Designing a nanobody against a HIT family protein

The target is a HIT family protein from Mollicutes: MDCIFCKIINNEIPSYKVYENDSVYSFLDIQPASEGHCVVIPKKHFKNFSECDDKYLQEIAIAKKQIVKILKDKLDPKGFNYLSNQEAIAGQSVFHYHEHIIPKYKENEGFNLSANRVEMKDVQSVYESLK

The starting nanobody, numbered sequentially along its chain: EVQLVESGGGLVRAGGSLRLSCAASLRGLDLGYIVYGWFRQDPGKEREFVAAIWANYDPTSYPDSVKGRFTISKDNARNAVYLQMNNLKPEDTAVYYCAVLDVDFRRDPVKYYWGQGTQVTVSS

Modelled complex:
């Protein structure tokens, strides 16, 4: 598999490993948004969140709690953001499902959330469309 | 343009040592996204991963077959990468290739650049 993350799992591309078990691998992002910014991936290749098997989704969720404990103990961040981008339009650039864990130390530093709101239907109309 | 030139291969007795060198020209590549690698190949077989190191970061990788005997290192001032091979075994006989892996996450899959190879022969 020519996927960058698959090669990291197979030890052909080195990484700063944070956590590993039978199903999950996690490593420091080489271009971090903040200190301790981690990437968490399943050890099997799935393109994105929607395609990832439920077994691996469950293992990822459990592993993230363990990784957060490590980050709290060692780096003492004040909060965390969790992010997974699906499809290029949403910022996905490696097509192996991954979760970001991004420590937050101060307001307006590191990873910042914002929204560029556009015209949209009212919430009730959207709700009716989902039925 | 990317060019890789290996040197340092040769004939050595089992238990001996060799040091391979690779001179790299990496024009057009961002060193923040570069992994240097060594691979080896017997005739008729697939290339086998031997060692890897980031150009700009410290982590290294080795398969179990060479771990503890082989050491990859780099010299960014010379754009060079090295493979120190100790306690060589006849099984280590192969053509050894220097590689550059462009792992820019905006480009998936990994892009490989290869040298022409240098022969290492380990006699019993």
């Amino acid at each position: 598999m020519d996927c960058i993350f698959c090669k990291i799992i197979n030890n052909e591309i080195p990484s700063y490993k944070v956590y590993e078990n039978d199903s999950v691998y996690s490593f420091l992002d080489i271009q971090p948004a903040s200190e301790g910014h981690c990437v968490v991936i399943p050890k099997k290749h799935f393109k994105n969140f929607s395609e990832c098997d439920d077994k691996y989704l469950q293992e990822i969720a459990i592993a993230k709690k363990q990784i957060v404990k490590i980050l709290k103990d060692k780096l003492d961040p004040k909060g965390f953001n969790y992010l997974s981008n699906q499809e290029a339009i949403a910022g996905q650039s490696v097509f192996h499902y991954h979760e970001h864990i991004i420590p937050k130390y101060k307001e307006n530093e590191g990873f910042n959330l914002s929204a560029n709101r556009v015209e949209m239907k009212d919430v009730q109309s959207v709700y009716e469309s989902l039925k | 343009e990317v060019q890789l030139v290996e040197s340092g291969g040769g004939l050595v007795r089992a238990g001996g040592s060799l040091r391979l060198s690779c001179a790299a020209s990496l024009r057009g590549l961002d060193l923040g996204y570069i992994v240097y690698g060594w691979f080896r190949q017997d005739p008729g077989k697939e290339r086998e991963f031997v060692a890897a190191i980031w150009a700009n970061y410290d982590p290294t990788s080795y398969p179990d077959s060479v771990k503890g005997r082989f050491t990859i290192s780099k010299d960014n001032a010379r754009n060079a990468v090295y493979l120190q091979m100790n306690n060589l075994k006849p099984e280590d006989t192969a053509v050894y290739y220097c590689a550059v892996l462009d792992v820019d996450f905006r480009r998936d899959p990994v892009k490989y650049y290869w040298g022409q190879g240098t022969q290492v022969t380990v006699s019993s």

All structures here are computed, so every effect on binding is a prediction and not a measurement.

Problem 1. Each design is compared with the reference, the best so far, which is initially the starting nanobody. The binder's Tyr57 in CDR2 rests against target Ile30. Its Phe105 in CDR3 touches target Ile4 and Val94, and hydrogen bonds through its backbone to Ser93. What do the replacements Y57H and F105R do together?

Solution. The predicted effect is neutral, and neither is kept. His57 still meets Ile30, while Arg105 leaves Ile4 and forms a salt bridge with target Asp29. The new charge pairing may offset the lost hydrophobic contact.

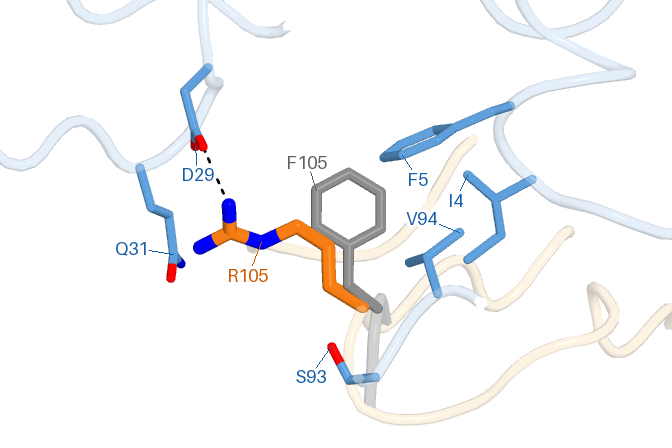
F105R near target Ile4, Asp29, Ser93 and Val94, with the old side chain gray, the new one orange and target residues blue. Only one of the repeated predictions is pictured each time, with dashes for its possible hydrogen bonds; the text follows the consensus of the predictions, so the two can differ.

Problem 2. The binder's Asp108 in CDR3 hydrogen bonds to the backbone of target Phe95. What happens with D108N?

Solution. The design is about equal as a predicted binder, so Asp108 stays. The uncharged Asn108 has no stable contact with the target, which suggests that the original bond contributes little here.

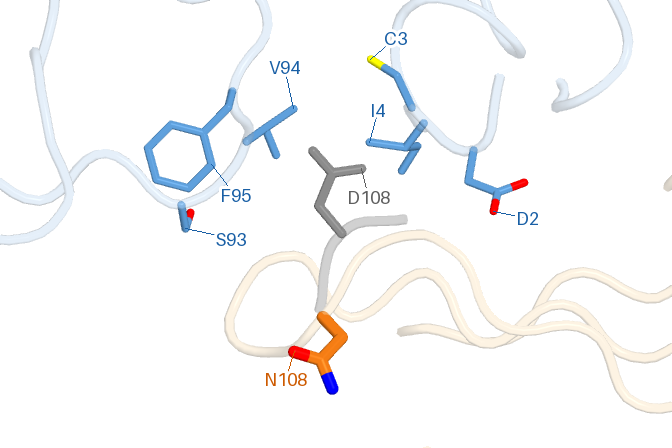
D108N near target Asp2, Ser93, Val94 and Phe95.

Problem 3. How does D108S, a shorter replacement for the same Phe95-bonded aspartate, compare?

Solution. The modelled interface holds level, and the reference stands. Ser108 only grazes target Asp2, Ser93 and Phe95, and the binder's Pro109 loses touch with Asp2. Again the aspartate appears dispensable.

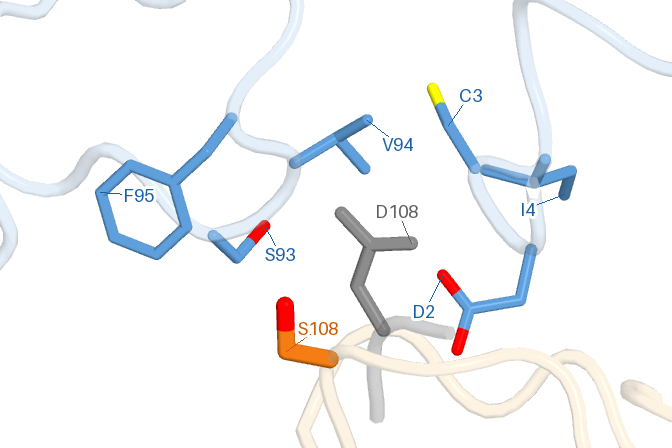
D108S near target Asp2, Ser93 and Phe95.

Problem 4. The binder's Ser61 in CDR2 hydrogen bonds to both the backbone and side chain of target Asn11, and lies against Pro14. What does S61K do?

Solution. The modelled interface deteriorates sharply, and the replacement is dropped. Lys61 still bonds to the Asn11 side chain but not to its backbone, and neighboring binder Tyr62 loses its own backbone bond to Asn11. A long side chain probably cannot fit this close approach to the target loop.

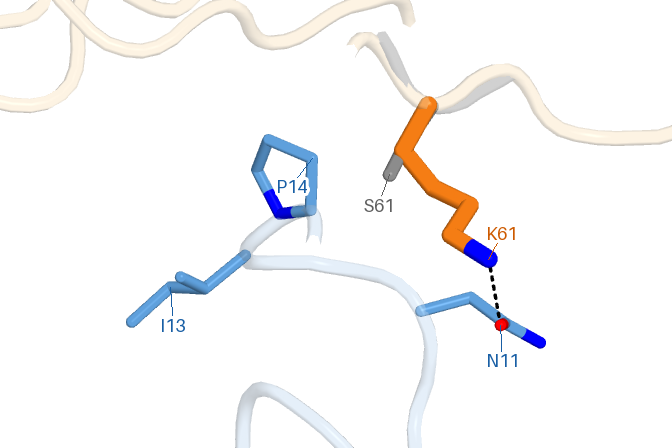
S61K beside target Asn11, Ile13 and Pro14.

Problem 5. F105Y adds a hydroxyl to the binder ring that meets target Ile4 and Val94. What is the effect?

Solution. Predicted binding is essentially unchanged, so Phe105 remains. Tyr105 preserves those contacts and the backbone bond to target Ser93, and also reaches Ile30. The site seems to accommodate the hydroxyl without rewarding it.

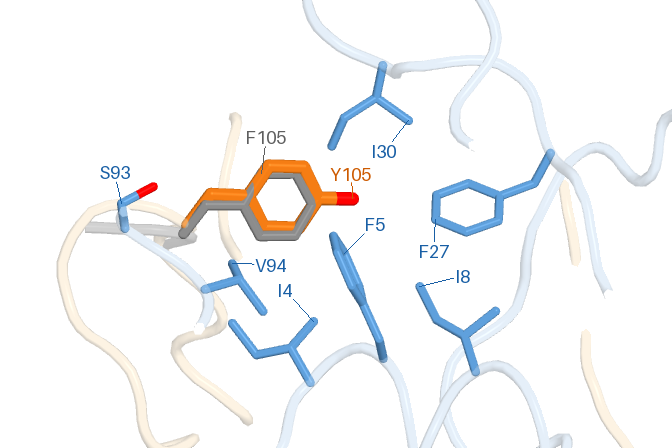
F105Y among target Ile4, Ile30, Ser93 and Val94.

Problem 6. In CDR2, the binder's Asp58 hydrogen bonds through its backbone to target Tyr16, while Ser61 bonds to Asn11. How do D58S and S61V fare together?

Solution. This is a much poorer predicted binder, and both are discarded. Ser58 merely brushes Tyr16. Val61 touches target residues Asn11 through Pro14 but has no hydroxyl to bond with. The added nonpolar contact probably cannot make up for the missing hydrogen bonds, though either replacement could be responsible.

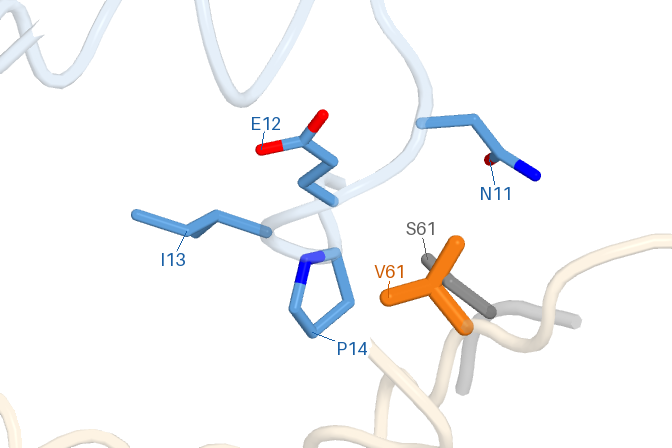
S61V beside target Asn11, Glu12, Ile13 and Pro14.

Problem 7. Y57D puts an acid in place of the binder ring on target Ile30, and S61T adds a methyl group to the serine bonded to Asn11. What follows?

Solution. The predicted effect is strongly negative, and the reference is retained. Asp57 leaves Ile30 and hydrogen bonds to target Tyr16. Thr61 keeps the bonds to Asn11 and additionally touches Glu12 and Ile13. The cost may come from losing the ring, crowding position 61, or both.

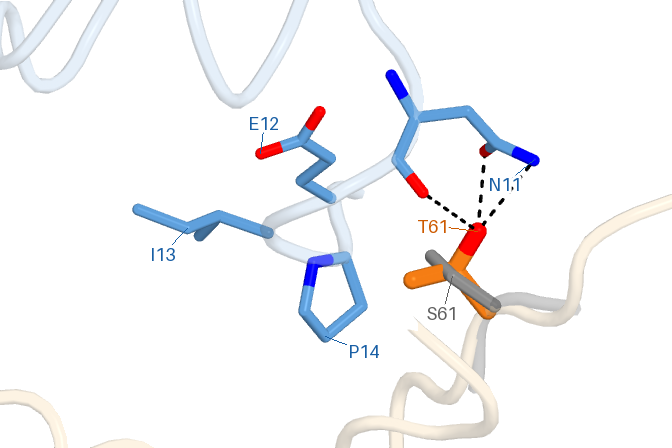
S61T beside target Asn11, Glu12, Ile13 and Pro14.

Problem 8. The binder's Tyr33 in CDR1 lies against target Gln31, and its Pro109 in CDR3 against Asp2. What do Y33F and P109R do?

Solution. The modelled interface improves, and this design becomes the reference. Phe33 touches target Ile30 as well as Gln31, while Arg109 only skims Asp2 and Ile4. Binder Val35, Phe39 and Phe49 gain contacts with target Pro14, Glu12 and Asn11 respectively, although some hydrogen bonding to Asn11 is lost. The binder may be settling differently on the target, but neither replacement can be credited alone.

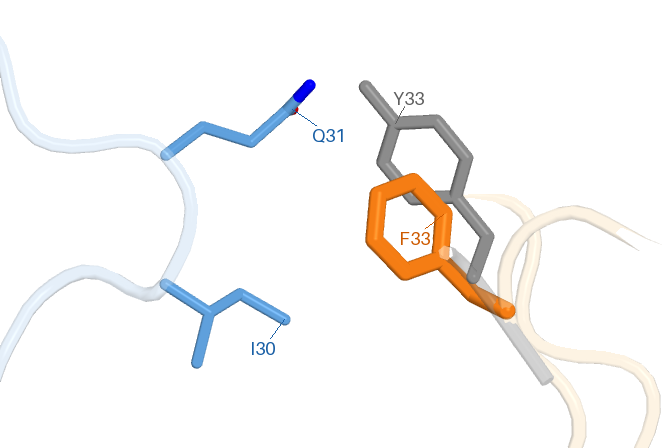
Y33F beside target Ile30 and Gln31.

Problem 9. The binder's Gly32 in CDR1 has no lasting contact with the target. What does G32D change?

Solution. The design is a better predicted binder and takes over as the reference, carrying Asp32, Phe33 and Arg109 forward. Asp32 itself has only slight contact with target Ile30 and Gln31. Elsewhere, binder Tyr57 and Asp58 engage target Tyr16 and Ser61 regains its bond to the Asn11 side chain, while Phe33 slips off Ile30. The benefit is probably indirect, perhaps because replacing a flexible glycine steadies the loop.

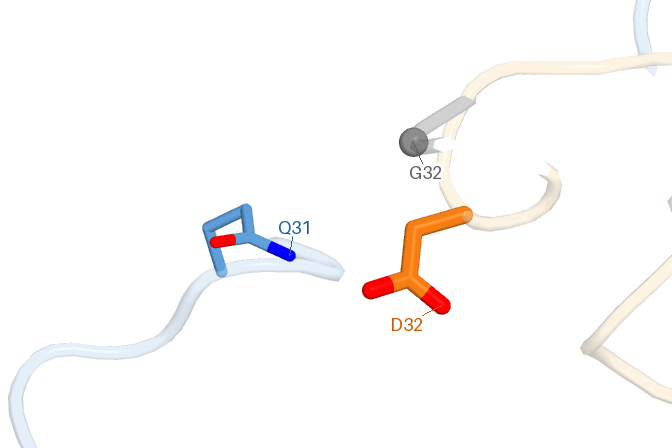
G32D near target Gln31, with the old binder laid onto the new pose.

Problem 10. In CDR3, the binder's Val103 sits against target Ile4, and Arg106 just reaches Ser93. How does the pair V103I and R106G perform?

Solution. The predicted effect is negligible, and neither is adopted. Ile103 extends to target Ile13 as well as Ile4, and Gly106 remains marginal at Ser93. Unless the effects cancel, both positions seem to have some latitude.

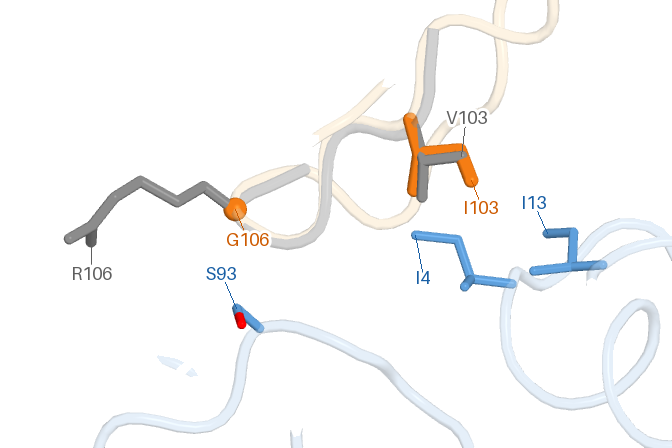
V103I and R106G near target Ile4, Ile13 and Ser93.

Problem 11. The binder's Arg109 now makes only glancing contact with target Ile4. What about R109L?

Solution. As a predicted binder, the design matches the reference, which keeps Arg109. Leu109 is just as peripheral, so a positive charge at this position appears unnecessary.

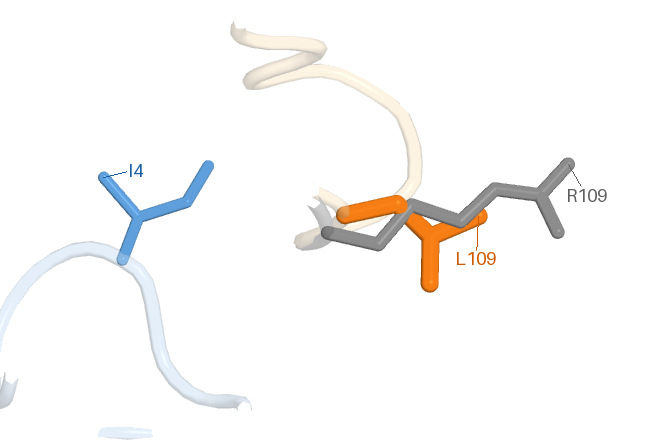
R109L near target Ile4.

Problem 12. The binder's Tyr57 now lies against both target Tyr16 and Ile30. What happens when Y57G removes its side chain?

Solution. The modelled interface deteriorates, so Tyr57 stays. Gly57 has no steady hold on the target, and binder Asp58, Ser61 and Tyr62 lose hydrogen bonds to Tyr16 and Asn11. The ring probably supplies packing and helps position the rest of CDR2, which would fit the earlier tolerance of histidine.

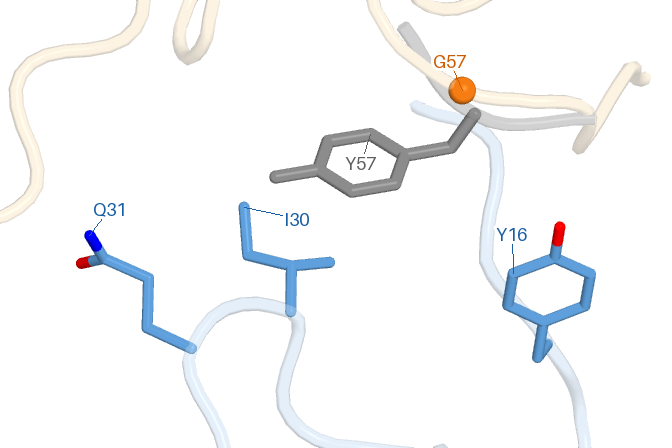
Y57G near target Tyr16, Ile30 and Gln31.

Problem 13. The binder's Phe33 rests on target Gln31. How does F33S compare?

Solution. The predicted effect is negative, and Phe33 is retained. Ser33 no longer reaches the target, binder Tyr57 parts from target Tyr16, and hydrogen bonds to Asn11 are lost. A large ring here seems to cover Gln31 and support neighboring CDR2.

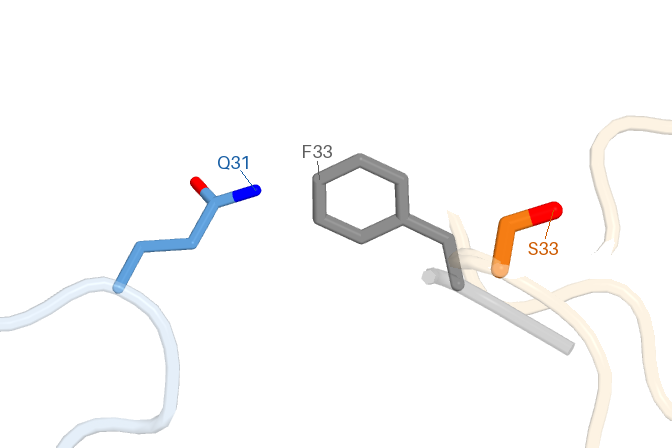
F33S near target Gln31.

Problem 14. In this reference, the binder's Phe105 touches target Ile4 and Ile30 and bonds through its backbone to Ser93. Asp108 bonds to the backbones of target Ile4 and Phe95 and touches Val94. What do F105A and D108Q do together?

Solution. The result is a poorer predicted binder, and both are set aside. Ala105 touches only Ser93, while Gln108 bonds to the Ser93 backbone and lies against Phe95. Since position 108 tolerated earlier replacements, the lost bulk at 105 is the likelier cause. Asp108 is more engaged in this reference, however, and may share the blame.

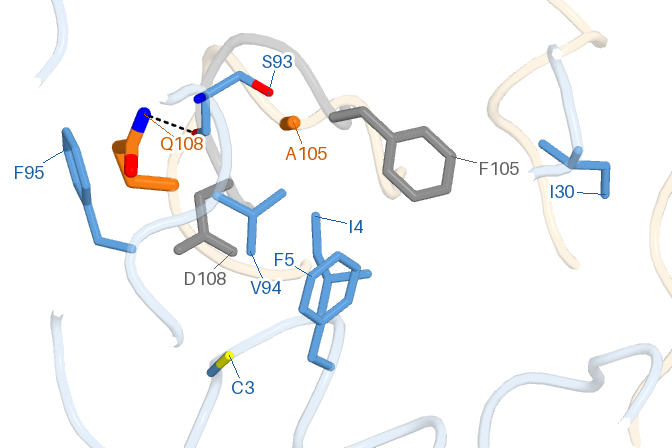
F105A and D108Q among target Ile4, Ile30, Ser93, Val94 and Phe95.

Problem 15. The binder's Trp54 in CDR2 covers target Ile13, Pro14 and Ile30 and hydrogen bonds to the Pro14 backbone. Ser61 bonds to target Asn11. What is the effect of W54Y with S61E?

Solution. The modelled interface deteriorates greatly, and neither is carried forward. Tyr54 touches the same residues but lacks the bond that the indole NH presumably supplied. Glu61 forms no hydrogen bond to Asn11, and binder Tyr62 loses its own. This fits the apparent lack of room at 61, so the cost of W54Y alone is unknown.

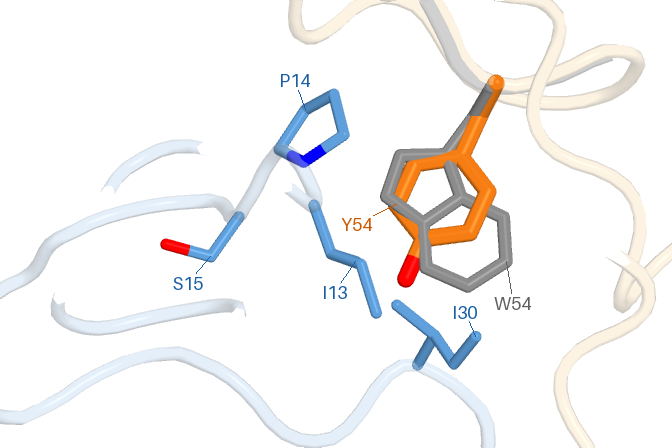
W54Y beside target Ile13, Pro14, Ser15 and Ile30.

Problem 16. R106K exchanges one basic side chain for another where the binder lightly brushes target Ser93. What results?

Solution. Predicted binding stays about the same, as does the reference. Lys106 also only brushes Ser93, so this side chain probably has little role at the interface.

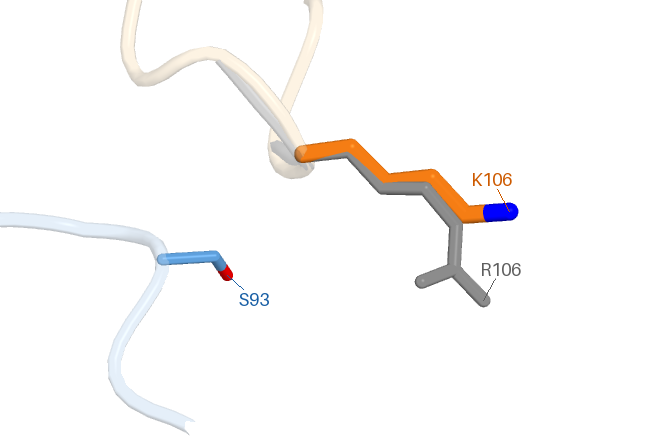
R106K near target Ser93.

Problem 17. The binder's Pro59 in CDR2 nestles against target Pro14, Ser15 and Tyr16. How does P59Y fare?

Solution. It is a far poorer predicted binder, and Pro59 stays. Tyr59 meets the same residues, but binder Tyr57 and Asp58 lose their hold on Tyr16, and Ser61 loses its bond to the Asn11 side chain. The compact, rigid proline probably shapes CDR2 in a way that bulky tyrosine cannot.

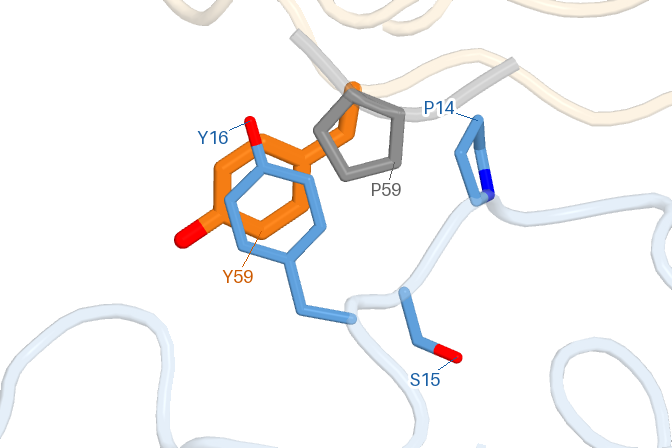
P59Y beside target Pro14, Ser15 and Tyr16.

The best design overall is that of Problem 9, combining G32D, Y33F and P109R. It is a much better predicted binder than the starting nanobody, and its interface is modelled with confidence.

Its sequence is: EVQLVESGGGLVRAGGSLRLSCAASLRGLDLDFIVYGWFRQDPGKEREFVAAIWANYDPTSYPDSVKGRFTISKDNARNAVYLQMNNLKPEDTAVYYCAVLDVDFRRDRVKYYWGQGTQVTVSS

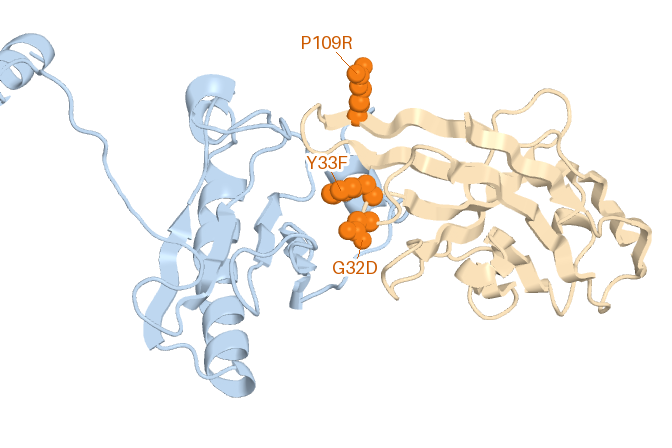
The whole final complex, with the target pale blue, the binder pale orange and the side chains that differ from the start as orange spheres.

For this target, the predictions favor a CDR2 that fits closely along the loop from Asn11 to Tyr16. That means a small, hydrogen-bonding serine at binder position 61, proline at 59, and a ring at 57 against target Tyr16 and Ile30. Trp54 and Asp58 also bond to this loop and are worth keeping, although neither was tested alone. In CDR1, the predictions favor aspartate over glycine at 32, and phenylalanine at 33 against target Gln31.

In CDR3, a large side chain at 105 appears to suit the patch around target Ile4 and Ile30, while binder positions 103, 106, 108 and 109 allow some variation. Binder Val110 and Tyr112 contact target Lys7 but remain untested. The modelled results argue against enlarging Ser61, putting a bulky ring in place of Pro59, or stripping the rings from 33 and 57. They also show that touching more target residues does not by itself make a better predicted binder.